User: The target is a RidA family protein from Bradyrhizobium.

Target sequence: MKSRVQTFTPPNTPTPIGPYHHVAKVGDQIWIGGTAGVDPATGTLAGPDVGAQTRQILKSFAVMLAAAGSDLDHVTHVNIFLREMSDFDAMNSAYVEMMGDHRPARTVIAVRELPKPGVLLTMNLTAVTRLP

Starting minibinder: DLRPISREGFERAVSQLASYLRKHRDGVRDAGGGEDRERVRLSIATDLPIMRVLARRIRRYLEANA

Co-folded model of the target and the binder:
């Protein structure tokens, strides 16, 4: 019997830095793995500031979610991992810019290290597909 | 089902979508040789999903307030 778990990495997303896909899907449920603010066109960080990196993460999520039959307005939970909690307000401003009025469940913590120099934050999320 | 779109959310979505549309109009007009055209195509492909989100937010606001 084949696995119910479908995994894939859509085109036009940052290259995974390890043995994983960006997206996992089981029926209507979607998980997206840890994602940094890397511009897929250049392979480098979208900018040096947390705002630029936040916007790029959420734009990359929009690409990944679209490939799974979803979008940013169907996100159920977002985890946010900041290098510095002092970046919370700047992150939050860029987050609201991209998420609009949608208010999924959310967790924000500060962490000692992230996988790549210059990365100020990463995020992951869960979502559901759009209804027909 | 989805949270209602506020007036502020609508205005933001309109402004953001207009910016994406201008960006890509200018990018297509200004593209030079082959690498430039490929970069433009990649840029469009990466922005289209967020642009569709913005368009759906605009439509939802207008339909709810008609």
């Amino acid at each position: 019997m084949k696995s119910r778990v479908q995994t894939f990495t859509p085109p036009n997303t940052p290259t995974p830095i390890g043995p994983y896909h960006h997206v996992a899907k089981v029926g209507d449920q979607i998980w997206i793995g840890g994602t940094a603010g890397v511009d897929p066109a250049t392979g480098t960080l979208a900018g040096p500031d947390v705002g630029a990196q936040t916007r790029q993460i959420l734009k990359s999520f929009a690409v990944m979610l679209a490939a799974a039959g979803s979008d940013l307005d169907h996100v159920t939970h977002v985890n946010i991992f900041l290098r510095e909690m002092s970046d919370f307000d700047a992150m939050n401003s860029a987050y609201v810019e991209m998420m609009g009025d949608h208010r999924p469940a959310r967790t924000v913590i500060a962490v000692r290290e992230l996988p790549k120099p210059g990365v100020l934050l990463t995020m992951n999320l869960t979502a559901v597909t759009r209804l027909p | 089902d989805l949270r209602p779109i506020s007036r502020e959310g609508f205005e933001r979505a309109v402004s953001q979508l207009a910016s994406y549309l201008r960006k890509h109009r200018d990018g297509v007009r200004d593209a030079g040789g082959g690498e430039d055209r490929e970069r433009v195509r990649l840029s469009i492909a990466t922005d289209l999903p967020i642009m569709r989100v913005l368009a759906r937010r605009i439509r939802r606001y207008l339909e709810a307030n008609a």

Model: All structures and binding effects here are computed predictions, with no experimental measurements behind them.

User: What does S6H + Q16Y + R56Y do to the binder?

Model: This mutant ranks far lower than its parent, the starting design, and has no reliable predicted pose. In the parent, Ser6 hydrogen-bonds to target Asp101, Gln16 to the backbone of target Glu97, and Arg56 forms a salt bridge with target Asp71. Bulky rings may disrupt these polar pairings, but no single swap can be blamed.

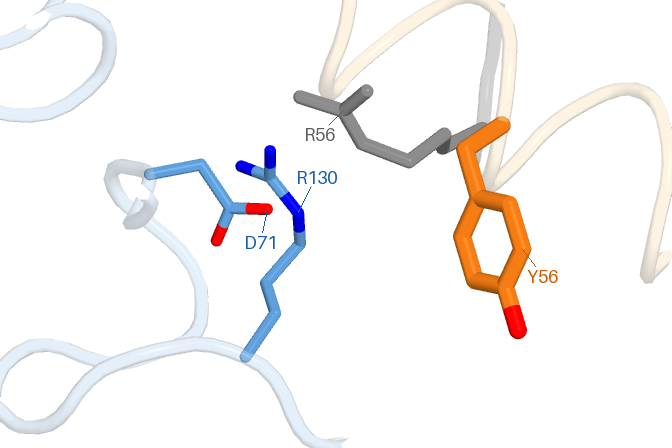
R56Y laid onto the parent's pose near target Asp71 and Arg130, with the old side chain gray, the new one orange and target residues blue. Each close-up shows one of several predicted models, with close polar atoms joined by dashes; the description keeps to bonds found in a majority of the models.

User: What about L2Y + R12M + T46S + R57N?

Model: It comes out far behind in the prediction, with its placement uncertain. The parent's Leu2 rests against target Asp73 and His74, Arg12 against target Glu97, and Thr46 against target Asn12. Binder Arg57 pairs with target Asp73 and hydrogen-bonds to the target backbone at Met98 and Met99, a double role that short, neutral asparagine probably cannot fill.

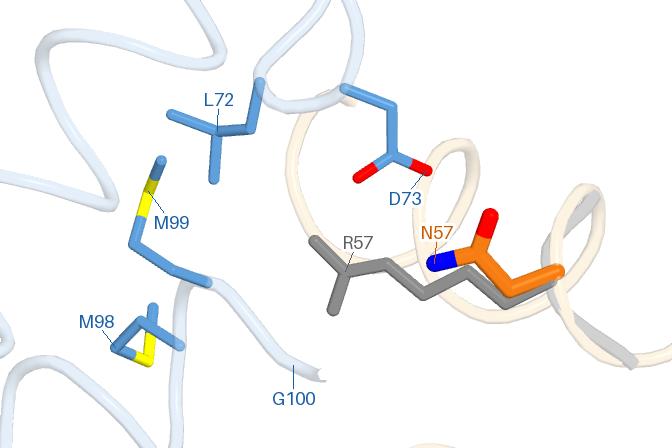
R57N laid onto the parent's pose, near target Asp73, Met98 and Met99.

User: And I5A + Q16K + T46Y?

Model: It ranks lower. Binder Lys16 trades a backbone hydrogen bond for a salt bridge with target Glu97, Tyr46 hydrogen-bonds to target Gln56 and Ser60, and position 5 stays peripheral. However, binder Leu42 loses target Asn12 and Ala41, so the large tyrosine may gain its contacts at a neighbor's expense.

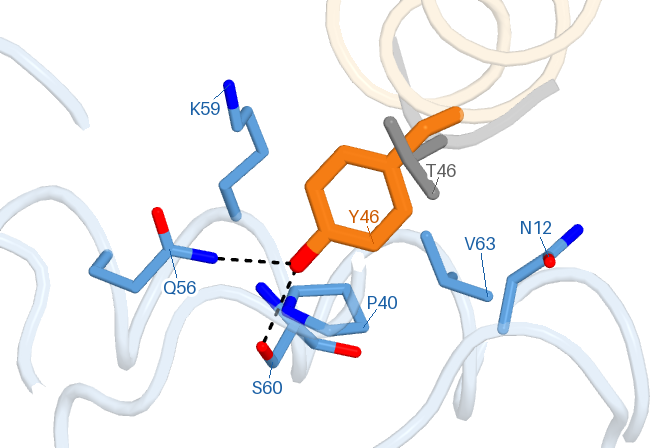
T46Y among target Asn12, Pro40, Gln56, Lys59, Ser60 and Val63.

User: How does P49F + I50W + R57Y fare?

Model: It is computed to be strongly unfavorable, and no dependable pose emerges. On the parent's second helix, Pro49 sits against target Ala62, Val63 and Ala66, and Ile50 against target Lys59 and Met98. Large aromatics may crowd this face, and binder Arg57's charge disappears too.

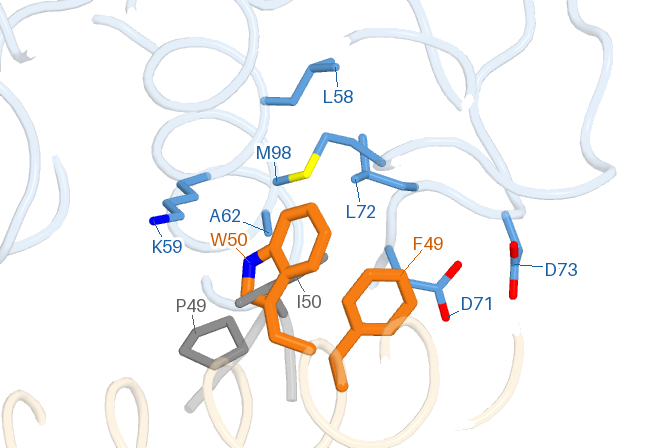
I50W and P49F near target Lys59, Ala62, Leu72 and Met98.

User: What happens with Q16R + K23L + D47E + R56P?

Model: This mutant ranks far lower and cannot be placed confidently. It removes binder Lys23's like charge near target Lys59, but also alters binder Asp47, that lysine's salt-bridge partner, and binder Gln16. Proline at 56 cannot pair with target Asp71 and may distort the helix.

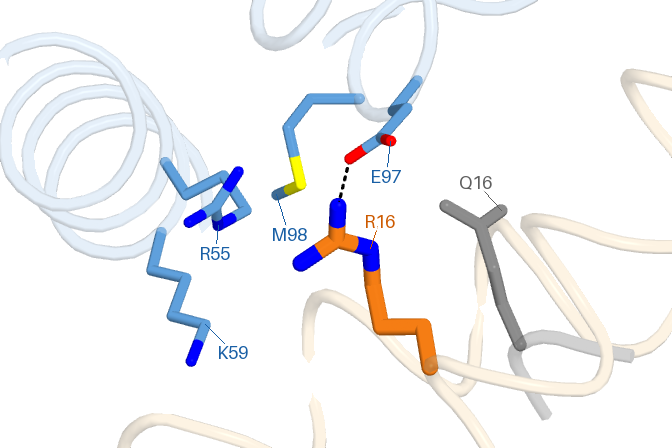
Q16R near target Arg55, Lys59, Glu97 and Met98.

User: What about I50Y alone?

Model: It ranks higher and becomes the parent. Binder Ile50 touches target Lys59 and Met98, whereas Tyr50 lies against target Leu72 and Met98 and hydrogen-bonds to the latter's backbone. A ring with a polar tip seems to suit this mixed surface. Binder Tyr20 also gains contact with target Lys59, and binder Thr46 with target Pro40.

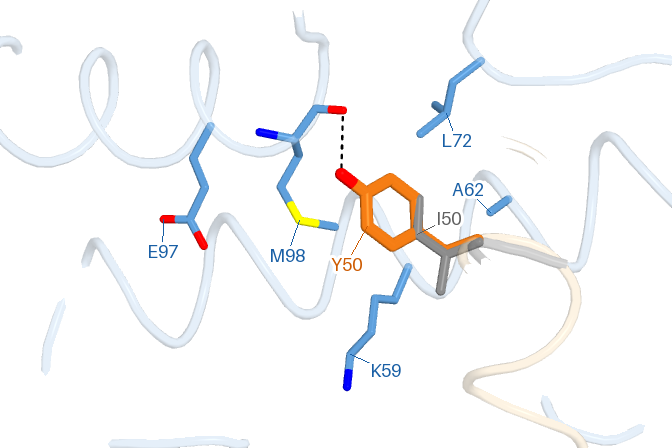
I50Y among target Lys59, Ala62, Leu72, Glu97 and Met98.

User: And R57P alone?

Model: It falls far behind in the prediction, with no trustworthy pose. Proline cannot reproduce arginine's salt bridge to target Asp73 or its hydrogen bonds to the target backbone. It also disrupts helices, so the cause could be lost contacts, distorted shape or both.

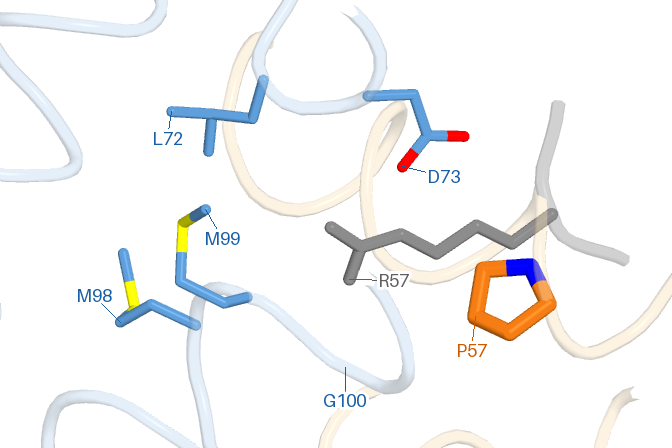
R57P near target Asp73, Met98 and Met99.

User: What does V53L do?

Model: It ranks about level, so the parent stays. Binder Val53 only grazes target Asp71, Leu72 and Asp73, while the longer leucine settles against them. Binder Arg57 meanwhile loses its packing with target Met99, which may offset the gain.

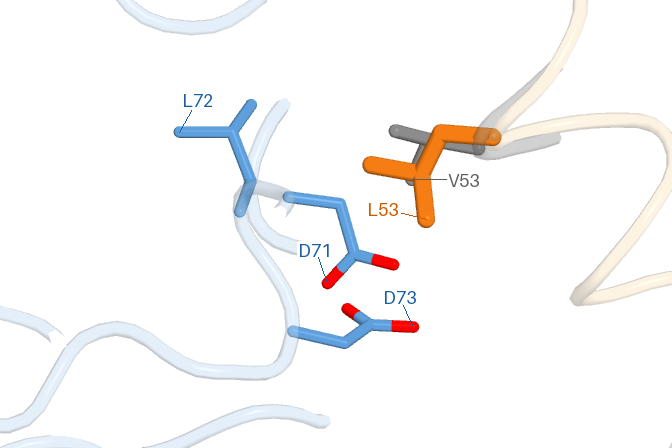
V53L beside target Asp71, Leu72 and Asp73.

User: How about L2H + R3N + P49I?

Model: It is computed to be unfavorable. Binder Asn3 finds hydrogen bonds to target His102 and the Asp73 backbone, but binder His2 gives up leucine's contact with target Asp73 and His74. Binder Ile49 also misses target Ala66, which proline reaches. Lost packing may outweigh the new bonds.

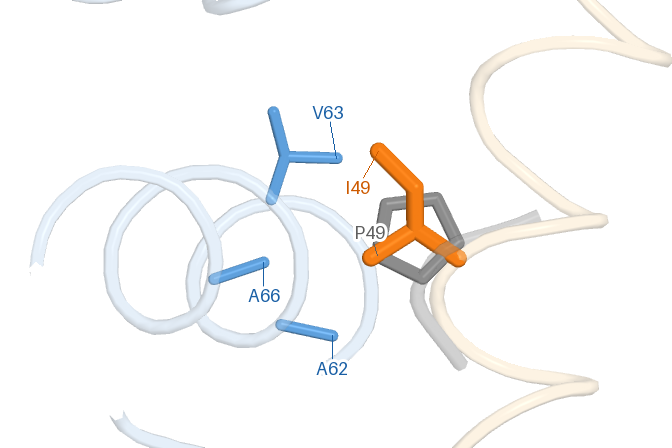
P49I beside target Ala62, Val63 and Ala66.

User: And R3V + I5V + V53L?

Model: This mutant comes out ahead in the prediction and becomes the parent. In the binder's opening loop, Val3 leans on target Asp101, replacing an arginine that bonds to that residue's backbone but lies near the positive target Arg103. Binder Val5 remains marginal, and Leu53 repeats its earlier contacts. Since V53L alone is neutral, the loop swaps probably contribute, by themselves or together with it.

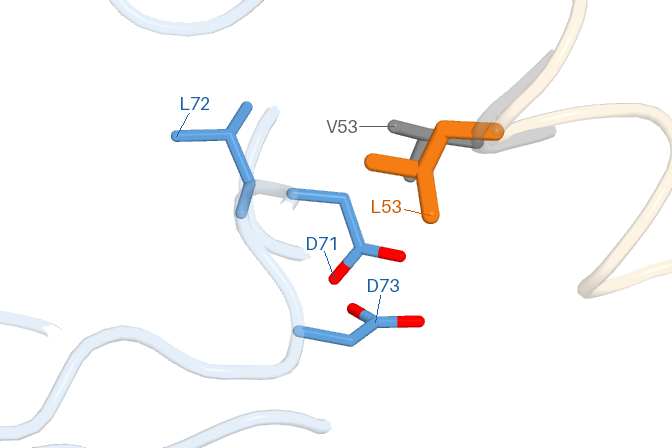
V53L with target Asp71, Leu72 and Asp73.

User: What about P4K + R12K + Y50M + R57V?

Model: It ranks far lower, leaving the pose unresolved. The parent's Pro4 only skims target Asp101, and Arg12 contacts target Glu97. Replacing binder Tyr50 and Arg57 seems the likelier cost, since neither new side chain can donate their hydrogen bonds to the target backbone.

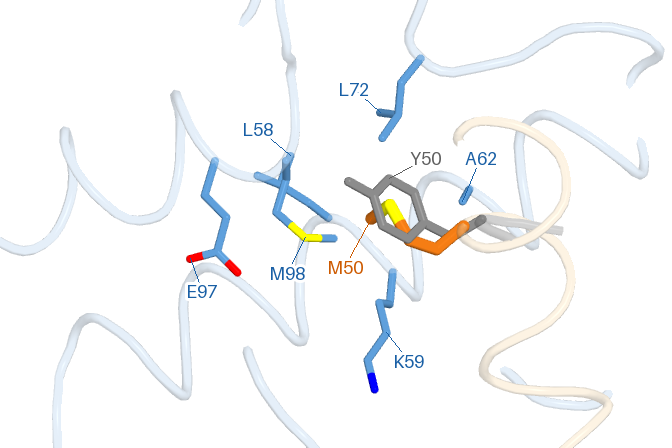
Y50M laid onto the parent's pose, near target Lys59, Leu72 and Met98.

User: How does G9S + R12S + T46A + R52E fare?

Model: It is computed to be favorable, and all four swaps carry forward. Binder Ser9 adds a hydrogen bond to target Asp101, a plausible contributor. Binder Ser12 largely releases target Glu97, Ala46 keeps target Pro40 but loses Asn12, and position 52 still has no stable target partner. Binder Tyr50 gains target Lys59 but loses its hydrogen bond, so that bond appears dispensable. These mixed changes do not clearly explain the gain.

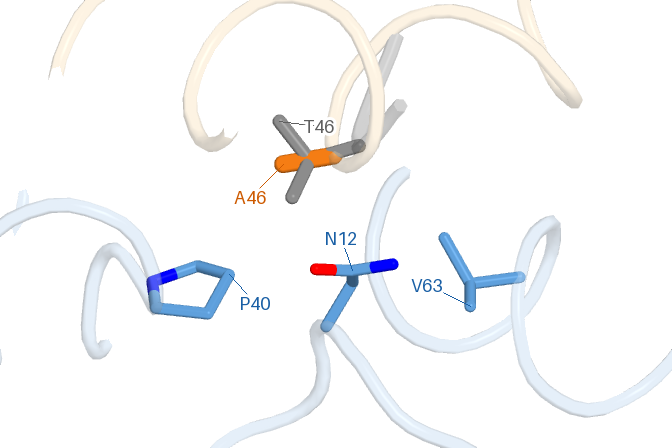
T46A near target Asn12, Pro40 and Val63.

User: What does V3K do?

Model: The ranking is essentially unchanged, and the parent stays. Binder Lys3 hydrogen-bonds to the backbone of target Asp101, which valine now only brushes. A positive charge seems tolerable here, so charge removal alone is a doubtful explanation for the earlier gain involving R3V.

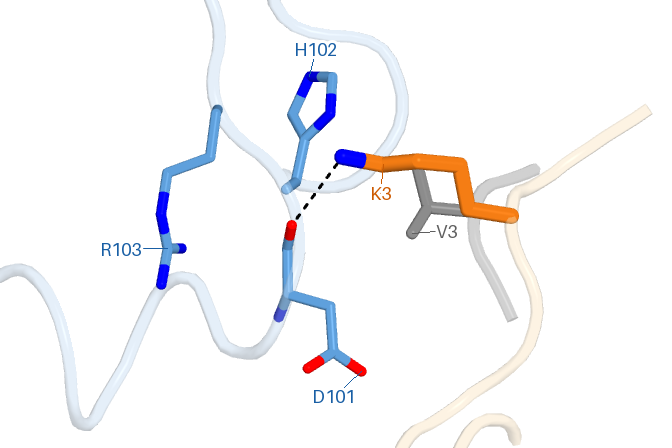
V3K near target Asp101, His102 and Arg103.

User: And V5K + Y20Q + L53V + R56K?

Model: It comes out far behind in the prediction. Binder Lys56 keeps the salt bridge with target Asp71, and position 5 stays peripheral. But binder Gln20 scarcely reaches target Lys59, and Val53 loosens contact with target Asp71 and Leu72. The binder also loses Leu2's packing and Ser6's backbone hydrogen bond, so several losses may add up.

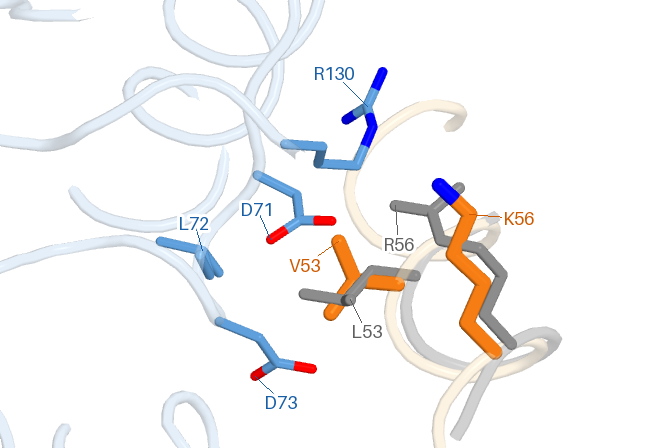
L53V and R56K near target Asp71, Leu72, Asp73 and Arg130.

User: What about S9Y + Y20A + P49Y?

Model: This mutant ranks lower. Binder Tyr9 lies against target Gly100 instead of bonding to Asp101, and binder Ala20 loses target Lys59. Binder Tyr49 keeps proline's partners, which suggests, without isolating them, that the other swaps carry the cost.

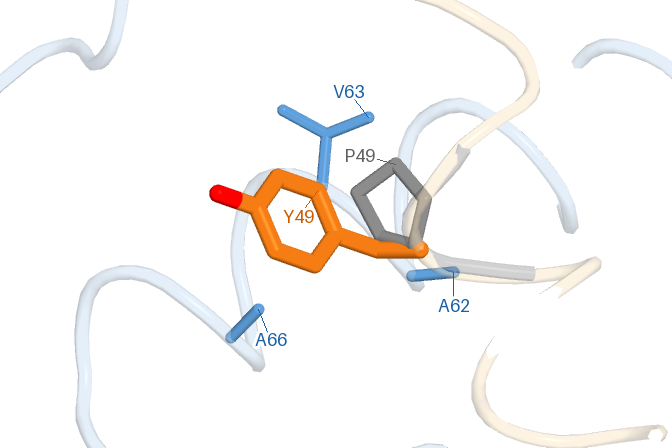
P49Y beside target Ala62, Val63 and Ala66.

User: How does A45Q do?

Model: It roughly ties with the parent and is not kept. Binder Gln45 retains alanine's contact with target Asn12 and adds a hydrogen bond, which may merely replace bonds to water.

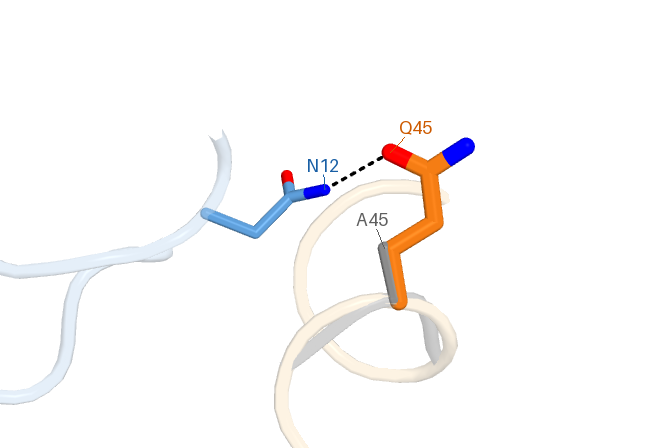
A45Q beside target Asn12.

User: And L2E + V3Y + Q16N + Y50M?

Model: It is computed to be strongly unfavorable. Binder Glu2 loses target Asp73 and His74, perhaps repelled by the aspartate. Binder Tyr3 gains a hydrogen bond to target Asp73, while binder Asn16 bonds to target Glu97 without glutamine's packing. Binder Met50 keeps tyrosine's partners and adds target Ala62, though a flexible chain may substitute poorly for a ring.

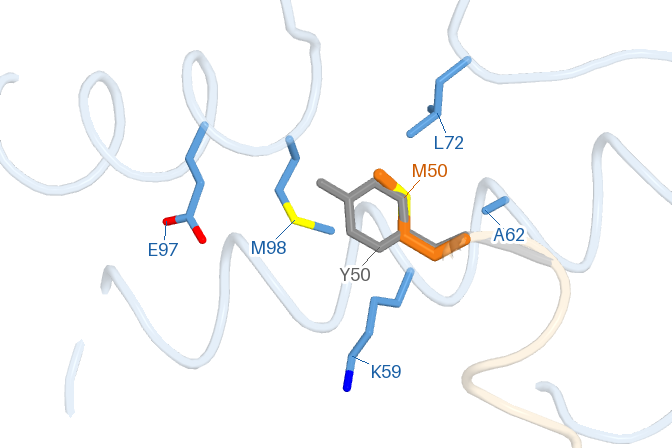
Y50M among target Lys59, Ala62, Leu72, Glu97 and Met98.

User: Which design is best overall?

Model: The one carrying R3V + I5V + G9S + R12S + T46A + I50Y + R52E + V53L. It ranks far higher than the start, with a confidently predicted interface.

Final sequence: DLVPVSRESFESAVSQLASYLRKHRDGVRDAGGGEDRERVRLSIAADLPYMELLARRIRRYLEANA

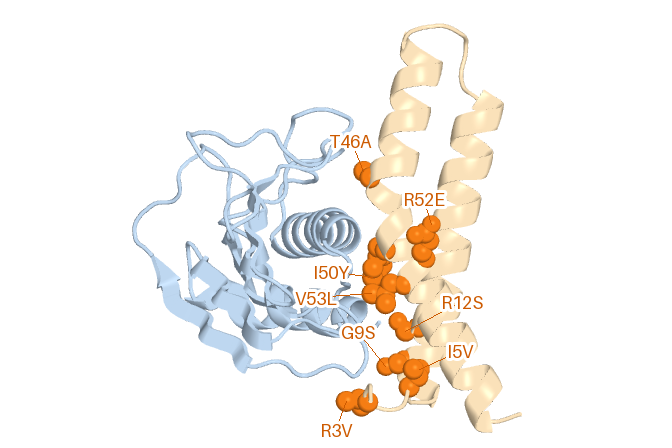
The whole final complex, with the target pale blue, the binder pale orange and side chains that differ from the start as orange spheres.

User: What does this target want from a binder?

Model: The predictions favor positive side chains facing its acidic loop: binder Arg56 at target Asp71, and binder Arg57 and Arg60 at target Asp73. Binder Asp47 complements target Lys59. Nearby, they favor compact binder Pro49 on the target helix and binder Tyr50 against target Leu72 and Met98, the only improvement traced to a single swap.

The binder's Leu2, Tyr20 and Leu53 supply further packing, while its small polar Ser6 and Ser9 bond to target Asp101 and its Gln16 to the backbone of target Glu97.

The predictions disfavor proline at binder position 57. On evidence from combined swaps only, they also disfavor other replacements of Arg57, crowding the second helix with large rings, and stripping away Leu2 or Tyr20. An extra hydrogen bond or contact alone does not ensure better predicted binding.